Researcher: The target is a DUF7660 family protein from an unclassified Paenibacillus, possibly one domain of it: MGKPNDLIDHIKTKEDFIQFVSLLRDNLAHKPEEWENRALADYFDAIESWMQDMDGFYQNQNKETPADASWQLFASILMAAKYYE

The starting design is an antibody Fv, numbered sequentially along each chain: VH: EVQLVQSGGGLVQPGRSLRLSCTASGFTFSSYAMSWVRQAPGKGLEWVGFIQKKTKSYTTEYAASVKGRFTISRDDSKSIAYLQMNSLKTEDTAVYYCTRLTGEFAYWGQGTLVTVSS VL: DVVMTQSPLSLPVTPGEPASISCRSSQSYVSGDGQDRLDWYLQKPGQSPQLLIYLASNRLSGVPDRFSGSGSGTDFTLKISRVEAEDVGVYYCMQKQRGGILTFGPGTKVDIK

How does it sit on the target?

Modeller: Every structure here is computed, and every outcome is inferred from those structures rather than measured. The antibody covers a mostly helical, acidic surface. Heavy-chain Lys53 and Arg100 form salt bridges with target Asp45 and Asp53, while light-chain Arg37 and Arg98 pair with target Glu85 and Glu36 in the loops. Heavy-chain Phe105 rests against target Asp53, Gly56 and Phe57.

Researcher: What does heavy-chain Thr28Tyr, in CDR-H1, do?

Modeller: It comes out ahead in the prediction and becomes the parent, the design that receives the next edit. Threonine hydrogen-bonds to target Gln52, whereas tyrosine lies against it, so a broad ring may suit this spot better. Elsewhere, heavy-chain Glu104 gains packing with target Asn60, and light-chain Arg98 loses a hydrogen bond to the backbone of target Glu33.

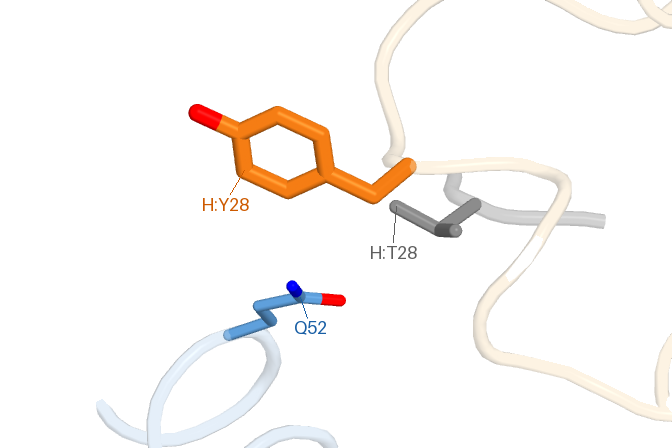
Heavy-chain Thr28Tyr beside target Gln52, with the old side chain gray, the new one orange and the target blue. Here and below, any dashes link polar atoms that lie close in one sampled model; the text follows the consensus of the predictions, so the two can differ.

Researcher: And light-chain Tyr29Trp in CDR-L1 with Leu60Ile in CDR-L2?

Modeller: The pair is predicted to be neutral, so the parent stays. Tryptophan gives up tyrosine's hydrogen bond to target Glu36 and finds no lasting contact, while isoleucine, like leucine, only grazes target Asn60. That hydrogen bond seems dispensable.

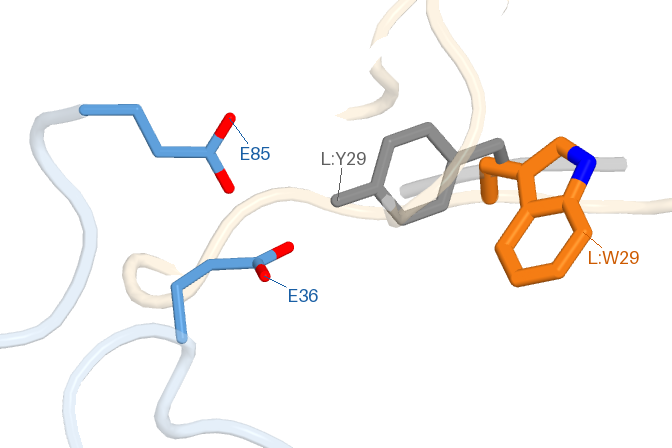
Light-chain Tyr29Trp with target Glu36 and Glu85.

Researcher: How about heavy-chain Glu104Arg and Phe105His, in CDR-H3?

Modeller: This variant falls far behind in the prediction. In the parent, Glu104 touches target Phe57 and hydrogen-bonds to target Asn60, and Phe105 packs alongside. The variant cannot be placed reliably on the target, so there are no new contacts to explain the loss.

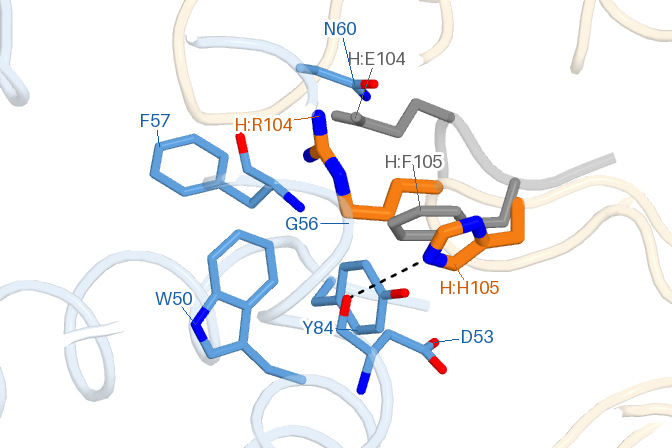
Heavy-chain Glu104Arg and Phe105His with target Asp53, Gly56, Phe57 and Asn60.

Researcher: What happens with heavy-chain Ser31Thr in CDR-H1 and Arg100Phe in CDR-H3?

Modeller: Together they are predicted to be strongly deleterious. The parent's serine hydrogen-bonds to target Gln52, and its arginine pairs with target Asp53. Phenylalanine cannot form that salt bridge, a plausible cost, but the variant's placement is uncertain and neither edit is isolated.

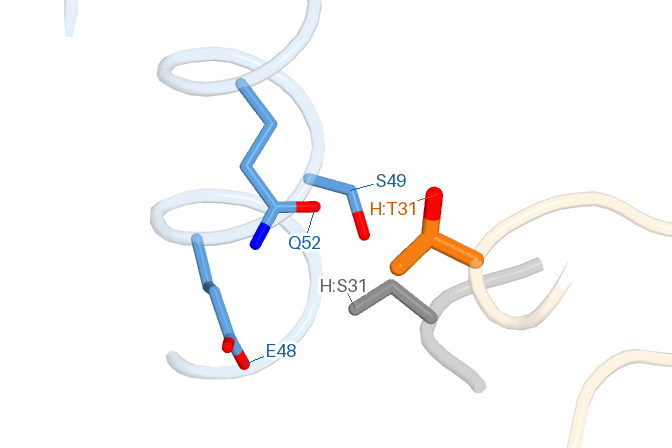
Heavy-chain Ser31Thr with target Glu48, Ser49 and Gln52.

Researcher: And heavy-chain Ser31Tyr with Thr55Asn, the latter in CDR-H2?

Modeller: That combination comes out behind in the prediction. It replaces small hydroxyl side chains that hydrogen-bond to target Gln52 and Asp45, respectively. Larger ones may fit poorly, though no dependable arrangement of the complex emerges to check this.

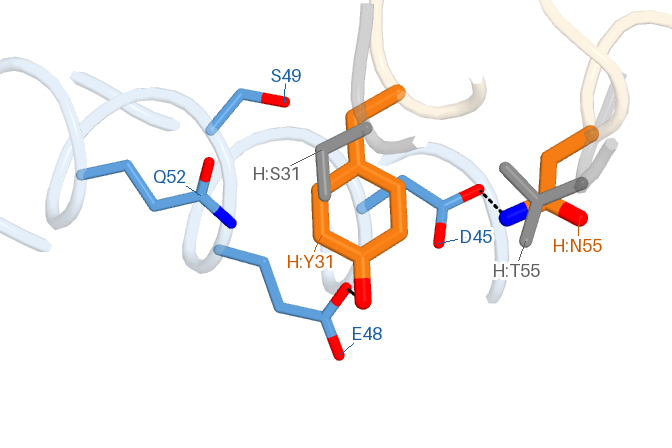
Heavy-chain Ser31Tyr and Thr55Asn with target Asp45, Glu48, Ser49 and Gln52.

Researcher: What about heavy-chain Thr102Val, in CDR-H3?

Modeller: It comes out level in the prediction and is not kept. Valine, similar in shape, preserves threonine's contact with target Tyr84 and also reaches Glu85. This suggests that the hydroxyl contributes little.

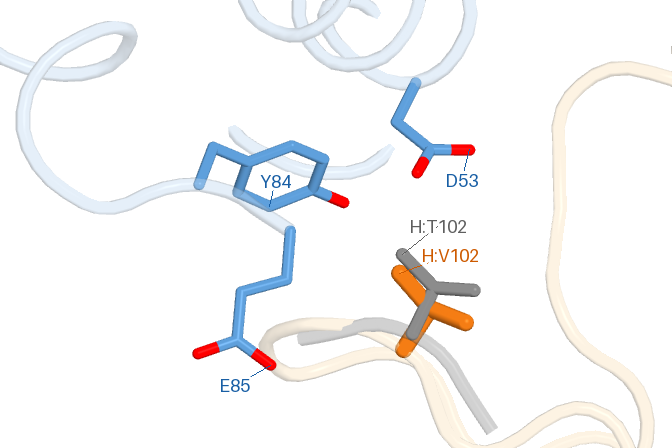
Heavy-chain Thr102Val with target Asp53, Tyr84 and Glu85.

Researcher: How do heavy-chain Tyr32Arg in CDR-H1 and Glu104Tyr in CDR-H3 fare?

Modeller: They are predicted to be beneficial together, and both enter the parent. Arg32 keeps the hydrogen bonds to target Gln52 and the Ser49 backbone, and replaces packing against target Asp53 with a salt bridge. Tyr104 gives up glutamate's contacts with target Asn60 to settle among target Trp50, Phe57 and Tyr84, with a backbone hydrogen bond to Tyr84. Charge pairing and aromatic packing could each help, but their shares cannot be separated.

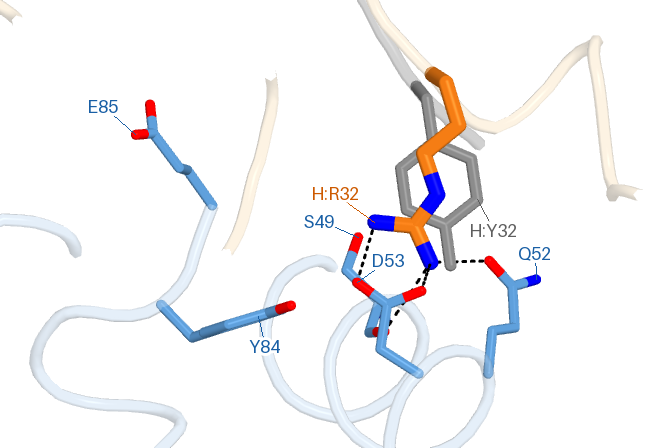
Heavy-chain Tyr32Arg with target Ser49, Gln52 and Asp53.

Researcher: What follows from heavy-chain Tyr104Val with light-chain Leu60Thr?

Modeller: The prediction puts it behind the new parent. Valine touches target Gly56 and Phe57 and keeps the backbone hydrogen bond, but loses the packing with target Trp50 and Tyr84. Light-chain position 60 still only brushes target Asn60, so the missing ring is the likelier cause.

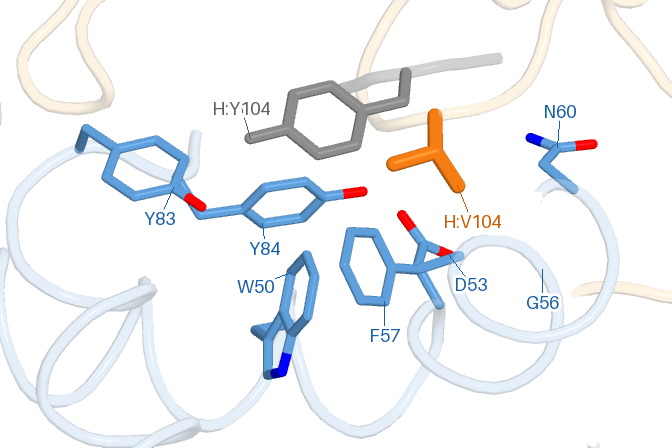
Heavy-chain Tyr104Val with target Trp50, Gly56, Phe57 and Tyr84.

Researcher: And light-chain Gly32Tyr in CDR-L1 with Arg98Asn in CDR-L3?

Modeller: This pair is predicted to be strongly deleterious. Tyrosine leans on target Met79 and Tyr83, but glycine's backbone hydrogen bond to target Lys82 disappears. Asparagine, short and uncharged, hardly reaches target Glu36, where arginine makes a salt bridge. Either loss could outweigh the added packing.

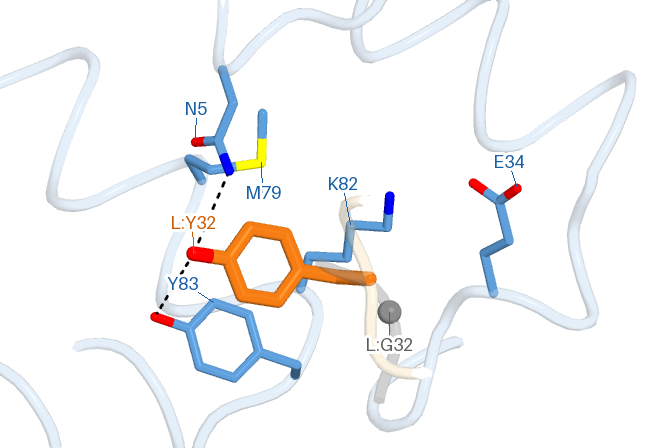
Light-chain Gly32Tyr with target Met79, Lys82 and Tyr83.

Researcher: What of heavy-chain Phe105Ile with light-chain Ser61Arg, the latter in CDR-L2?

Modeller: It comes out behind in the prediction. Isoleucine retains contact with target Asp53 but loses Gly56. Arginine stays against target Gln59 but drops serine's packing and backbone hydrogen bond with target Asn60, which also loses its bond to light-chain Tyr54. A looser hold around Asn60 may be responsible.

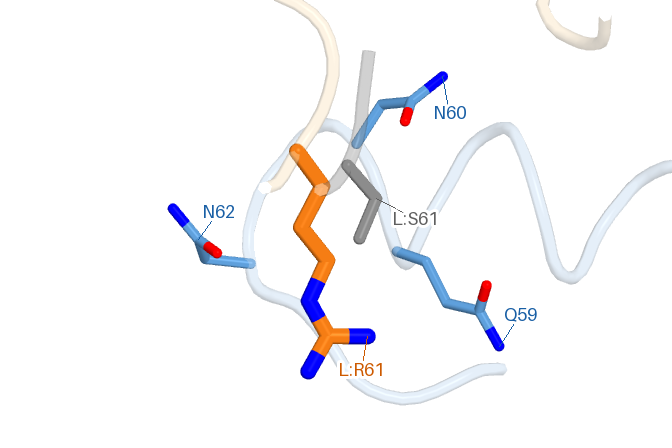
Light-chain Ser61Arg with target Gln59, Asn60 and Asn62.

Researcher: How does heavy-chain Ser31Pro with Thr102Met do?

Modeller: The variant is predicted to be deleterious. Position 31 skims the target either way, while methionine makes fuller contact with target Glu85. Heavy-chain Tyr104 gains contacts too, but light-chain Tyr54 and Ser61 lose hydrogen bonds to target Asn60, as does light-chain Arg37 to the target Tyr83 backbone. Those indirect losses may outweigh the gains.

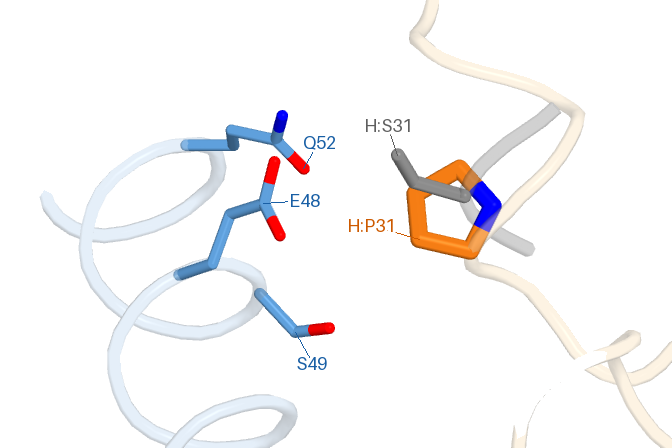
Heavy-chain Ser31Pro with target Glu48, Ser49 and Gln52.

Researcher: And heavy-chain Lys53Leu, in CDR-H2?

Modeller: It is predicted to be neutral, and the parent keeps lysine. Leucine rests against target Asp45, giving up the salt bridge there and a hydrogen bond to target Ser49. Nearby heavy-chain Lys56 picks up a salt bridge with Asp45, which may compensate.

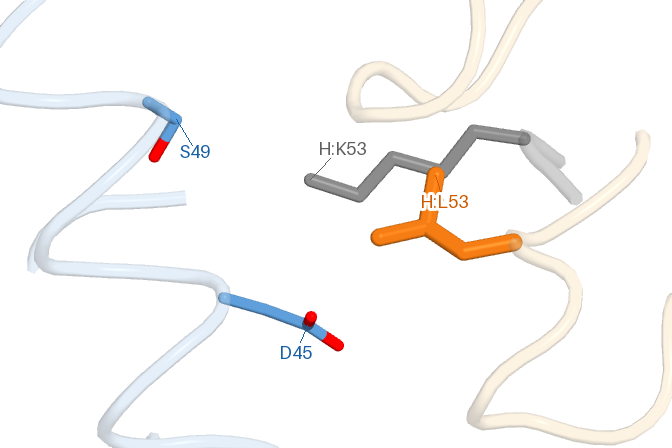
Heavy-chain Lys53Leu with target Asp45 and Ser49.

Researcher: What about heavy-chain Lys56Tyr with Phe105Gln?

Modeller: They come out about even with the parent in the prediction, so neither is carried forward. In CDR-H2, tyrosine exchanges a salt bridge with target Asp42 for hydrogen bonds to both Asp42 and Asp45. Glutamine leaves target Asp53, stays against Gly56 and hydrogen-bonds to Gln59. The exchanges may roughly cancel.

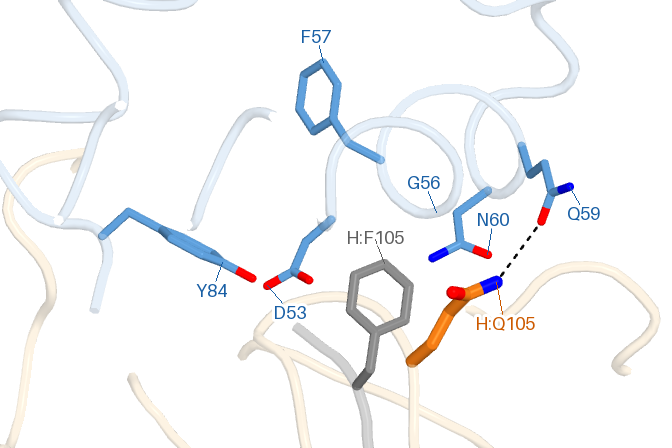
Heavy-chain Phe105Gln with target Asp53, Gly56 and Gln59.

Researcher: What do heavy-chain Phe105Arg and light-chain Gly100Leu do?

Modeller: This variant comes out ahead in the prediction and becomes the parent. Arginine trades phenylalanine's packing against target Asp53 and Gly56 for hydrogen bonds to target Gln59 and Asn60, polar partners suited to a long donor side chain. In CDR-L3, leucine lies against target Glu85, whereas glycine has no persistent contact. Heavy-chain Tyr104 also gains hydrogen bonds to target Trp50 and Asn60 while losing the one to Tyr84. Either edit, or both, could account for the gain.

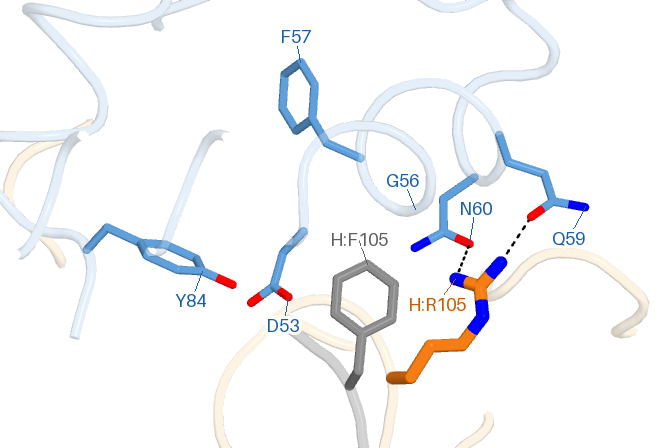
Heavy-chain Phe105Arg with target Asp53, Gly56, Gln59 and Asn60.

Researcher: And light-chain Gly32His?

Modeller: That edit is predicted to be deleterious. Histidine sits against target Lys82 and Tyr83, but the backbone hydrogen bond to Lys82 is lost, along with light-chain Asp33's contact with Tyr83. Tyrosine here loses the same bond, suggesting that glycine's small size or flexibility lets the backbone approach.

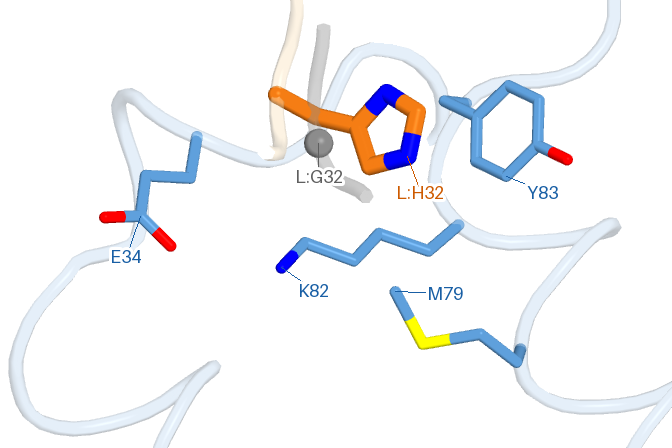
Light-chain Gly32His with target Glu34, Met79, Lys82 and Tyr83.

Researcher: Which design is best overall?

Modeller: The one carrying heavy-chain Thr28Tyr, Tyr32Arg, Glu104Tyr and Phe105Arg with light-chain Gly100Leu. It comes out far ahead of the start in the prediction, with moderate confidence in its modelled interface. Its sequence is: VH: EVQLVQSGGGLVQPGRSLRLSCTASGFYFSSRAMSWVRQAPGKGLEWVGFIQKKTKSYTTEYAASVKGRFTISRDDSKSIAYLQMNSLKTEDTAVYYCTRLTGYRAYWGQGTLVTVSS VL: DVVMTQSPLSLPVTPGEPASISCRSSQSYVSGDGQDRLDWYLQKPGQSPQLLIYLASNRLSGVPDRFSGSGSGTDFTLKISRVEAEDVGVYYCMQKQRGLILTFGPGTKVDIK

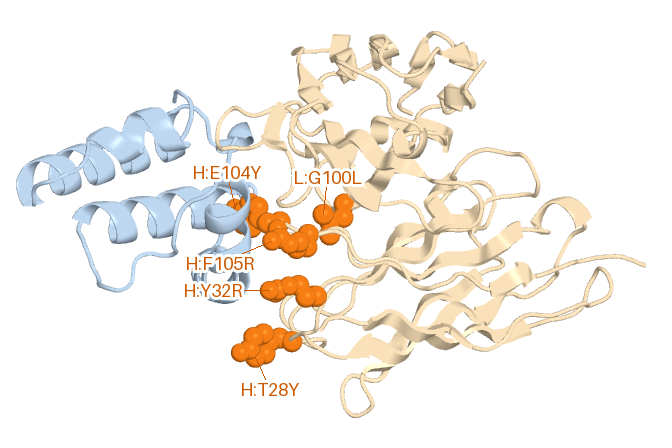
The whole final complex, with the target pale blue, the binder pale orange and side chains that differ from the start as orange spheres.

Researcher: So what does this target want from a binder?

Modeller: The predictions favor positive charges facing its acids: heavy-chain Arg32 at target Asp53, CDR-H2 lysines near target Asp42 and Asp45, and light-chain Arg37 and Arg98 at target Glu85 and Glu36. Either lysine appears replaceable when other contacts cover those acids.

They also favor aromatic rings at heavy-chain 28, against target Gln52, and heavy-chain 104, among target Trp50, Phe57 and Tyr84. A long hydrogen-bond donor at heavy-chain 105 is favored together with leucine at light-chain 100. Of the retained edits, only Thr28Tyr is supported on its own.

The predictions argue against bulk at light-chain Gly32. More tentatively, since the evidence comes from paired edits, they argue against shrinking heavy-chain Tyr104, replacing heavy-chain Ser31, removing the charge of heavy-chain Arg100 or light-chain Arg98, and disturbing the hydrogen bonds that light-chain Tyr54 and Ser61 make with target Asn60.